# Mutations in a minibinder against flagellar FliJ

A phenylalanine lies at the centre of a largely helical site on the flagellar FliJ protein of Novosphingobium sp., the target of this 68-residue minibinder. All structures and binding outcomes described here are computed, not measured.

Target sequence: MSPERRKLARLQRLARIREVARHQAATRAAEAEDVFARVVALDGQTNALARRYEARGQCRDAHSLRQLDAFVSGLRAMSSETARQIESARSDADARQADLASAERRKTVVEDRARDVHRMLERRPGRTASVGARRSGTVLD

Starting binder: MSNLEIVKKLFGKDEEELKEKLKVAEKSEFSELVETFIKQLEKAKKTGISRKLIKEVASAFLDFVGSQ

Backbone model:
């Protein structure tokens, strides 16, 4: 087996490894985007509930008003915590997308190298068993 | 998964006061709101909001519903 065919085999093996890495990075990126979307949706729902009940100034006794205030205050505390988590989730999603882009580039580099080696081998068909065949020497005749 | 099962998952078996409040709230005219809110708390737990805060909000919500 020629050195070029060994190199092609190594590159093809590496390309398969890089596809596994790309797939794993893609899965992590999708999971991070899902987390971000869920935290944003939670924040929206929490704020909608807070607004719905904050404006509810219906005539109630003091006990009911305290219960309403506790509920609205709780929703606002949850929204404040969720807002911090939105920033964390956005940062994580961006990082996982950058990881995916890097894994894609690393795979493409190896695939391009393998393609170049394969093209070179097509121009120089492989030698399978032609060993030592030479014309006899120099002739001065 | 039922609201009771979600509460047990969120807070464990020892939160009998919350479970009793939930039973009362589920029989009220706000049962659909209760279901929606309990599922929202489960989502909040998955985002990393503390169990303590979630419990305080759940208790306040169920007290409010029960006062209606």
């Amino acid at each position: 087996m020629s050195p070029e065919r060994r190199k092609l085999a190594r590159l093809q093996r590496l390309a398969r490894i890089r596809e596994v890495a790309r797939h794993q990075a893609a899965t992590r990126a999708a999971e991070a985007e899902d987390v971000f979307a869920r935290v944003v949706a939670l924040d929206g729902q929490t704020n909608a509930l807070a607004r719905r009940y904050e404006a509810r100034g219906q005539c109630r006794d003091a006990h009911s008003l305290r219960q309403l205030d506790a509920f609205v205050s709780g929703l606002r505390a949850m929204s404040s915590e969720t807002a911090r988590q939105i920033e964390s989730a956005r940062s994580d999603a961006d990082a996982r997308q950058a990881d995916l882009a890097s894994a894609e580039r690393r795979k493409t580099v190896v695939e391009d190298r393998a393609r170049d080696v394969h093209r070179m081998l097509e121009r120089r068909p492989g030698r399978t068993a032609s060993v030592g065949a030479r014309r006899s020497g120099t002739v001065l005749d | 998964m039922s609201n009771l099962e979600i509460v047990k998952k969120l807070f464990g078996k020892d939160e009998e006061e919350l479970k009793e409040k939930l039973k009362v709230a589920e029989k009220s005219e706000f049962s659909e709101l209760v279901e929606t809110f309990i599922k929202q708390l489960e989502k909040a737990k998955k985002t990393g909001i503390s169990r303590k805060l979630i419990k305080e909000v759940a208790s306040a919500f169920l007290d409010f519903v029960g006062s209606q």

That phenylalanine, target F71, meets F37 from binder helix 3 and F61 and F64 from binder helix 4. Elsewhere, helix 3 lies against target V39, L42 and T46, while helix 4 runs along target Q67, A70, G74, A77 and E81. The starting design is the first running best.

(1) If we introduce F61Q and F64L, we see looser predicted binding. Both helix 4 rings rest on target F71, and binder F64 also reaches target Y53, Q67 and L68. The mutant has no reliable pose, but a polar amide and a smaller leucine probably cover this patch less well.

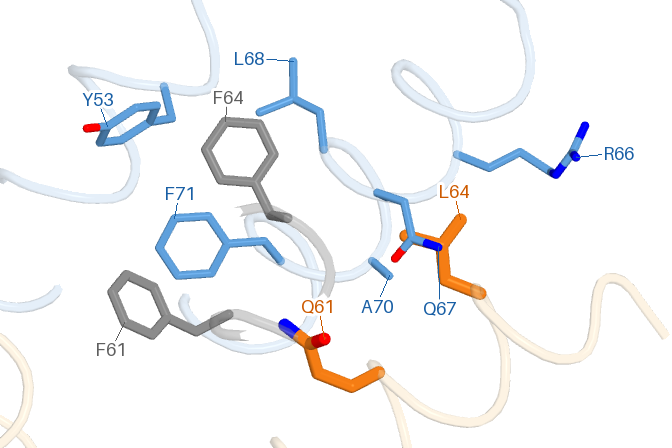
F64L and F61Q, laid onto the earlier pose, near target Y53, R66, Q67, L68, A70 and F71, with old side chains gray, new ones orange and target residues blue. Throughout, dashed lines are the polar contacts of just the one model drawn; a bond that most other predictions lack is treated as absent in the text.

(2) Versus the running best, the mutant with I49V and A60V is predicted to bind worse. Binder loop residue I49 touches target E81, and A60 in helix 4 faces target A70. Valine shortens the first side chain and adds branching to the second. Either could spoil the fit, though the mutant's placement is uncertain.

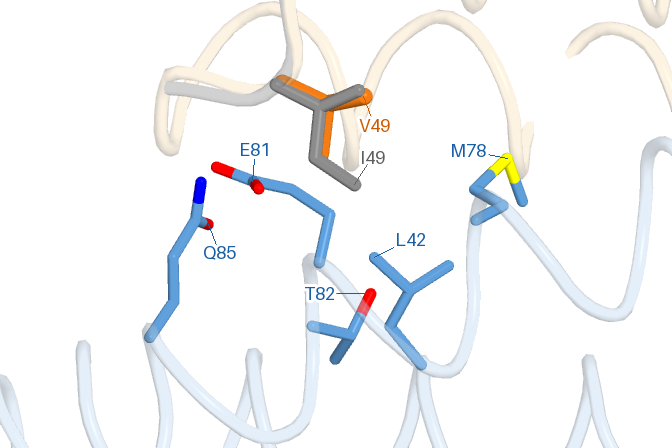
I49V, laid onto the earlier pose, near target L42, M78, E81, T82 and Q85.

(3) As for E20K, the binder ends up with weaker predicted binding. This charge reversal falls in helix 2, at a position with no stable target contact, and leaves no dependable pose. The contacts do not explain the loss.

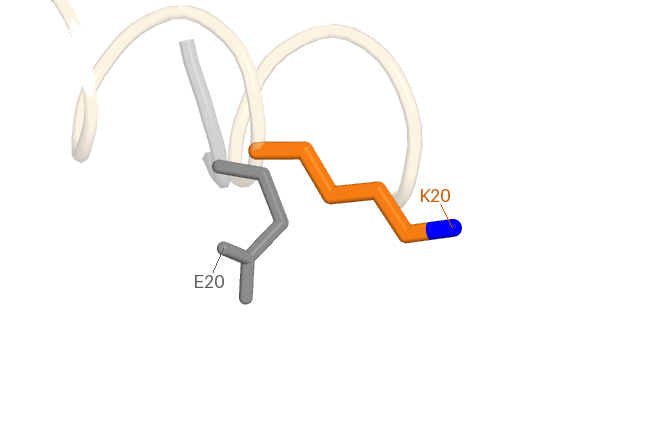
E20K, with no target residue close enough to be drawn.

(4) Introducing Q40T tightens predicted binding, and the mutation is kept. In helix 3, the glutamine lies against target L42 and hydrogen-bonds to target T46. Threonine only grazes these residues and their neighbours, while binder K43 now settles against target L42. The shorter side chain may let the helix seat better, outweighing the lost bond.

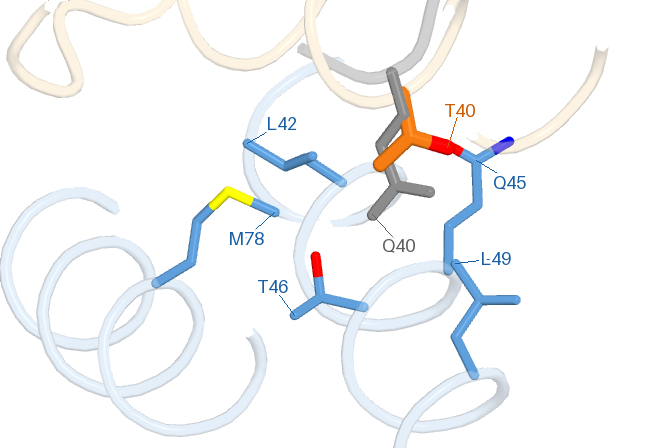
Q40T beside target L42, Q45, T46, L49 and M78.

(5) Versus the running best, K43H with L53K binds far worse in the prediction. Binder K43 contacts target L42 and hydrogen-bonds to target Q45, while L53 in helix 4 covers target A77 and M78. No trustworthy pose emerges. Histidine may lack the reach for that bond, and lysine would bring charge to a nonpolar patch.

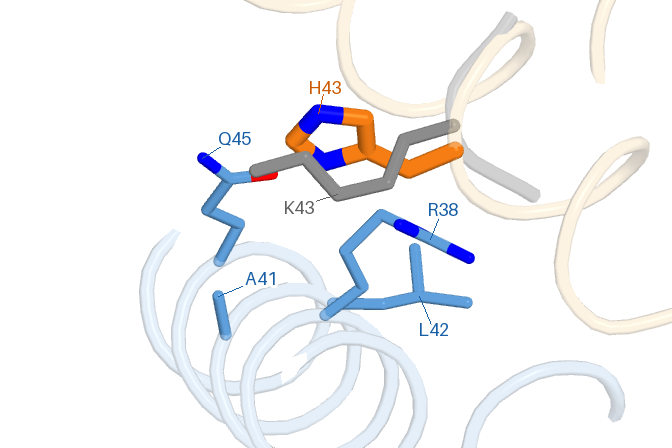
K43H beside target R38, A41, L42 and Q45.

(6) As for L33Y and T40L, both in helix 3, modelled binding ends up far weaker. Binder L33 leans on target Y53, and T40 skims the target surface around L42 and T46. Both replacements are larger, so crowding is plausible, but the mutant cannot be placed well enough to tell.

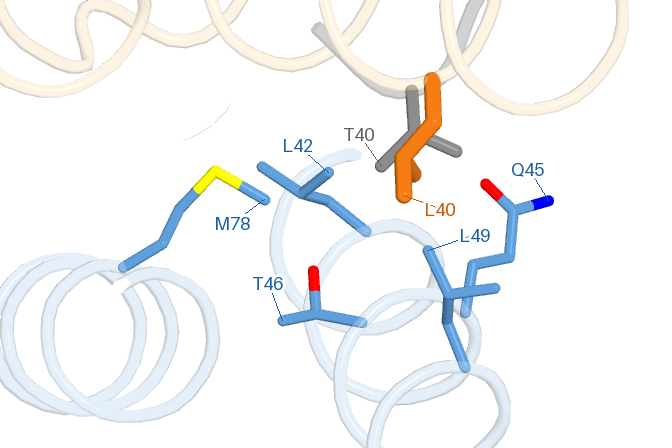
T40L beside target L42, Q45, T46, L49 and M78.

(7) If we introduce K43E and T47L in helix 3, we see tighter predicted binding, and both carry forward. Binder position 43 trades its contacts with target L42 and Q45 for a salt bridge to target R38. Position 47 loses a hydrogen bond to target Q85 but extends its packing from target V39 and L42 to R38. Binder T40 also gains packing and a hydrogen bond with target Q45, and binder I49 reaches target T82. The pair appears to suit both parts of the arginine, its charged tip and its aliphatic stem.

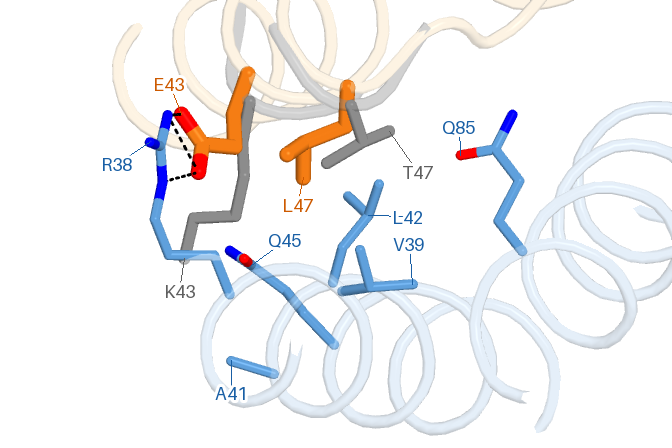
T47L and K43E beside target R38, V39, A41, L42, Q45 and Q85.

(8) Versus the running best, K23E with A60D is expected to bind worse. Position 23 in helix 2 has no lasting target contact in either form, and the new aspartate touches target A70 and F71 as alanine does. Binder S67 gains a hydrogen bond to target Q67, but binder T40 loses its hold on target Q45. A carboxylate against nonpolar groups may be costly in this background.

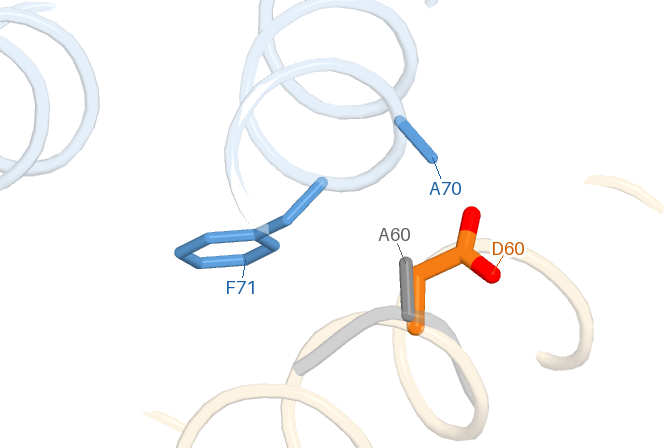
A60D beside target A70 and F71.

(9) As for E43A, the binder ends up binding worse in the model. The salt bridge to target R38 disappears, alanine makes no stable contact in its place, and binder T40 stops packing against target Q45. This single mutation supports a real contribution from the glutamate to the modelled interface.

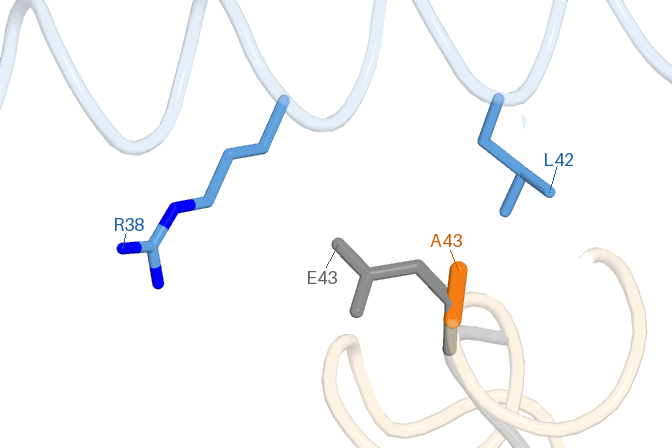
E43A beside target R38 and L42.

(10) With F37W and E43F introduced, we see far looser predicted binding. The mutations enlarge the binder ring that meets target F71 and remove the charge that pairs with target R38. Crowding and the lost salt bridge could both matter, although there is no reliable pose to inspect.

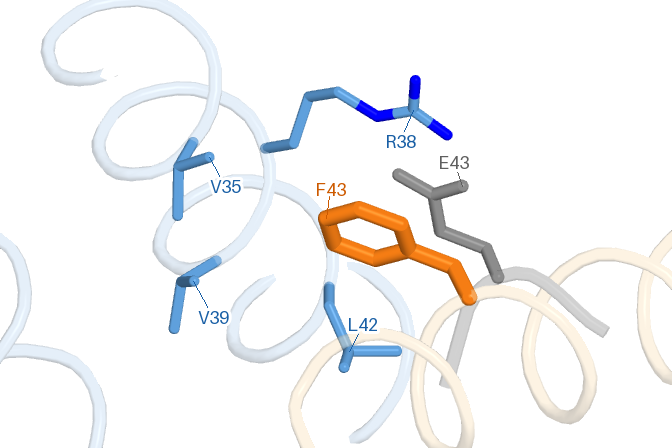
E43F beside target V35, R38, V39 and L42.

(11) Versus the running best, F30W with A60D is computed to bind far worse. Binder loop residue F30 only brushes target Y53 and R56, whereas tryptophan packs against them. Binder D60 stays on target A70 and F71. Binder L33 and S67 gain contacts with target R52 and Q67, respectively, while binder T40 loses its packing against target Q45. Added contacts alone evidently do not ensure improvement.

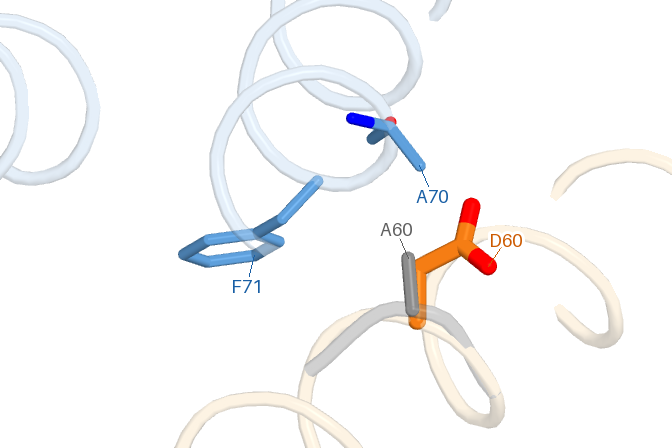
A60D next to target A70 and F71.

(12) As for K46P and L53E, predicted binding ends up much weaker. Binder K46 makes only glancing contact with target R38, but proline there is likely to distort helix 3. Glutamate at binder position 53 would set a charge against target A77 and M78. Both explanations are tentative, as the mutant finds no convincing placement.

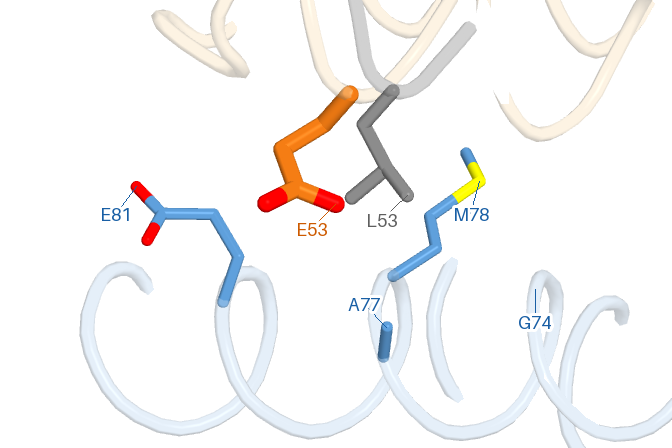
L53E beside target G74, A77, M78 and E81.

(13) If we introduce L47M and F64G, we see far looser modelled binding and a shifted pose. Glycine gives up the ring's packing against target Y53, Q67 and L68 and makes a backbone hydrogen bond to target S73. Methionine keeps target R38, adding a backbone hydrogen bond, but exchanges target V39 and L42 for A41. Binder V57 reaches target M78, while binder F37 leaves target F71. Losing an aromatic anchor may let the binder slide, though neither mutation is tested alone.

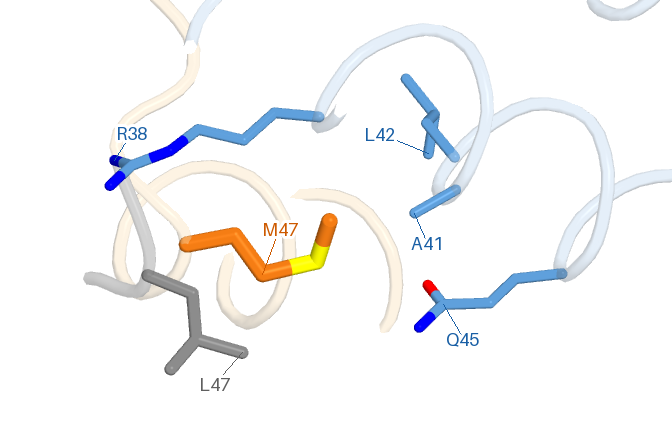
L47M, with the old binder laid onto the new pose, near target R38, A41, L42 and Q45.

(14) Versus the running best, A60D alone is predicted to bind far worse. The aspartate still lies against target A70 and F71. As in mutant 8, binder S67 bonds to target Q67 and binder T40 releases target Q45. Here the penalty belongs to A60D, perhaps because its charge is partly shielded from water in this background. The contacts do not explain the milder loss when K23E accompanies it.

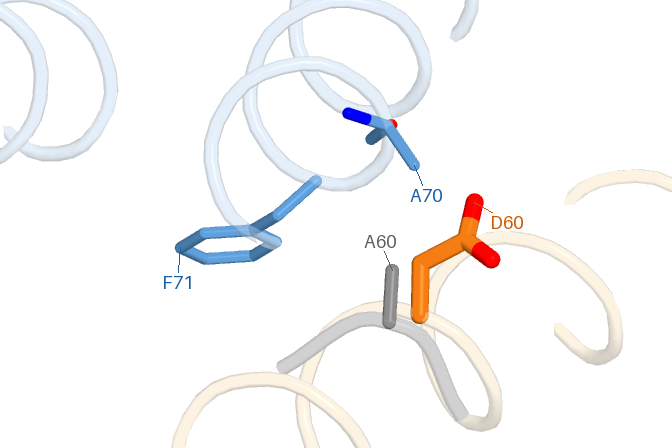
A60D with target A70 and F71.

(15) As for E43F and V57I, the binder ends up with far weaker computed binding. Phenylalanine lies against target R38 and L42 but cannot form the salt bridge. In helix 4, isoleucine extends the valine's contact with target G74 to F71 and M78. Binder Q68 gains a hydrogen bond to target S64, and binder T40 loses packing against target Q45. The missing charge pair may be responsible, as may extra bulk opposite the target's glycine.

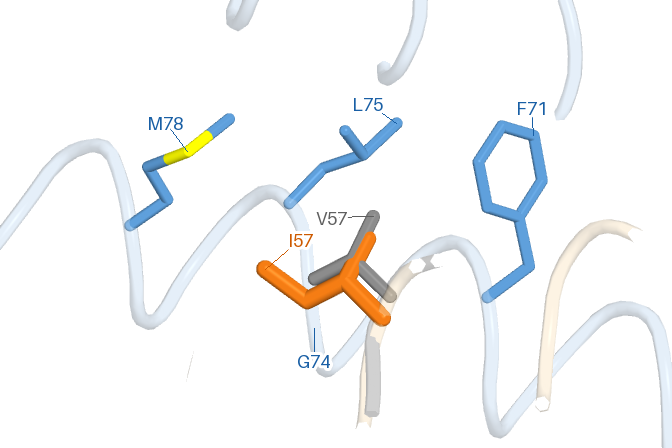
V57I beside target F71, G74, L75 and M78.

(16) Introducing F37R and F61V gives much looser predicted binding. Both original rings press against target F71. The mutant's pose is unresolved, but adding a charge and shrinking a neighbouring side chain probably disrupts this hydrophobic cluster.

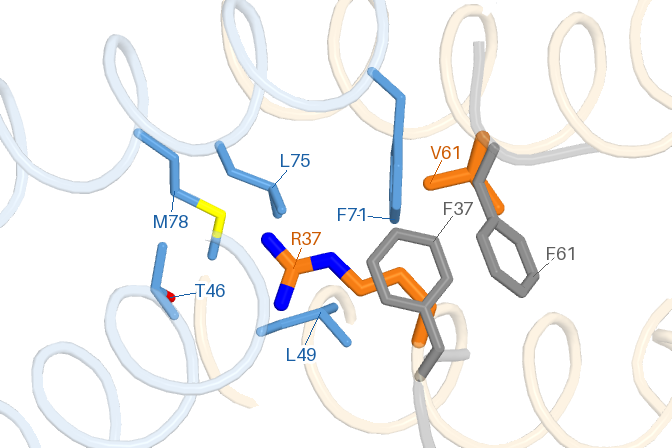
F37R and F61V beside target T46, L49, F71, L75 and M78.

(17) Versus the running best, F37V with A60D is predicted to bind better, and both are kept. Binder V37 retains contact with target F71, as does D60 with target A70 and F71. Binder S50 gains a backbone hydrogen bond to target E81, while binder T40 loses its bond to target Q45 and binder F64 leaves target Y53. Comparison with mutant 14 shows that F37V helps when D60 is present. The smaller residue may leave room around target F71 to accommodate the aspartate, although the contacts do not establish this.

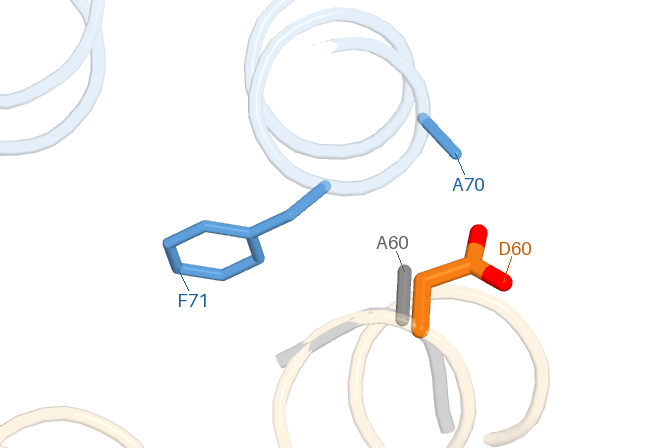
A60D alongside target A70 and F71.

(18) As for I49M and F64W, the binder ends up binding better in the prediction, and both are kept. Tryptophan holds target Q67 and L68 and restores contact with target Y53, plausibly through its larger ring. In the binder loop, the flexible, nonpolar methionine keeps target E81 and exchanges target T82 for M78. Binder L47 gains a backbone hydrogen bond to target Q85, while binder S50 loses its bond to target E81 and binder T40 its packing against target Q45. The gain cannot be assigned to either mutation alone.

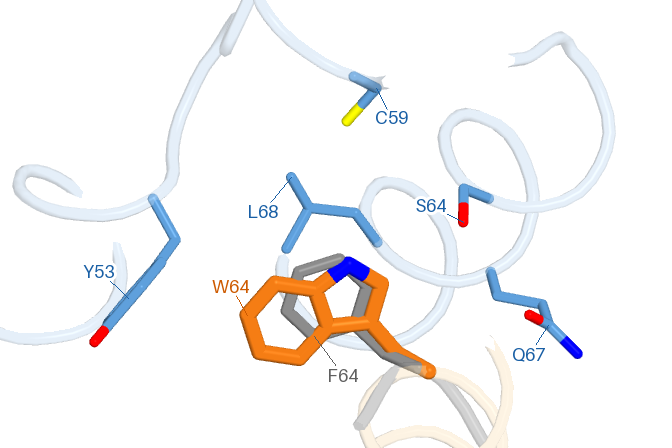
F64W beside target Y53, C59, S64, Q67 and L68.

Mutant 18 is the best design overall, with a confidently modelled interface and far better predicted binding than the start. It carries F37V, Q40T, K43E, T47L, I49M, A60D and F64W.

Final binder: MSNLEIVKKLFGKDEEELKEKLKVAEKSEFSELVETVIKTLEEAKKLGMSRKLIKEVASDFLDWVGSQ

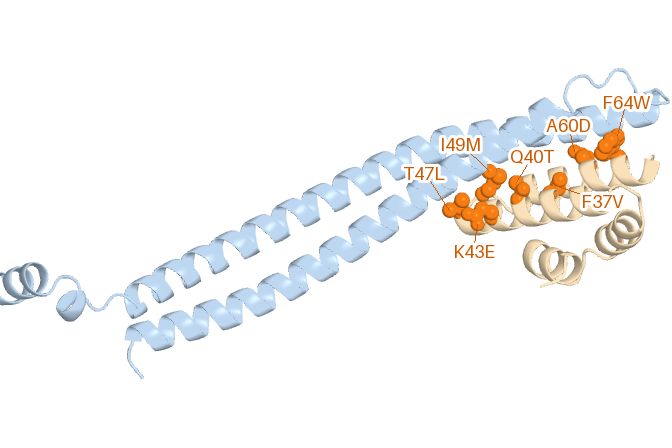
The whole final complex, with the target pale blue, the binder pale orange and side chains that differ from the start as orange spheres.

The predictions favor a nonpolar cover over target F71, supplied by binder V37, V57 and F61, and a large aromatic at binder position 64 against target Y53, Q67 and L68. They also favor hydrophobic side chains around target M78, here binder L41, M49 and L53. Near target R38, the preferred binder residues are glutamate at 43 and leucine at 47, with a compact threonine at 40. At the opposite edge, polar binder S67 and Q68 hydrogen-bond to target S64.

Removing the acid at binder position 43 is disfavored. So, on the evidence of paired mutations only, are charge at 37 or 53, greater bulk at 37 or 40, proline in helix 3 and loss of the rings at 61 or 64. Aspartate at 60 is favored only alongside valine at 37, so the binder positions surrounding target F71 are best chosen together.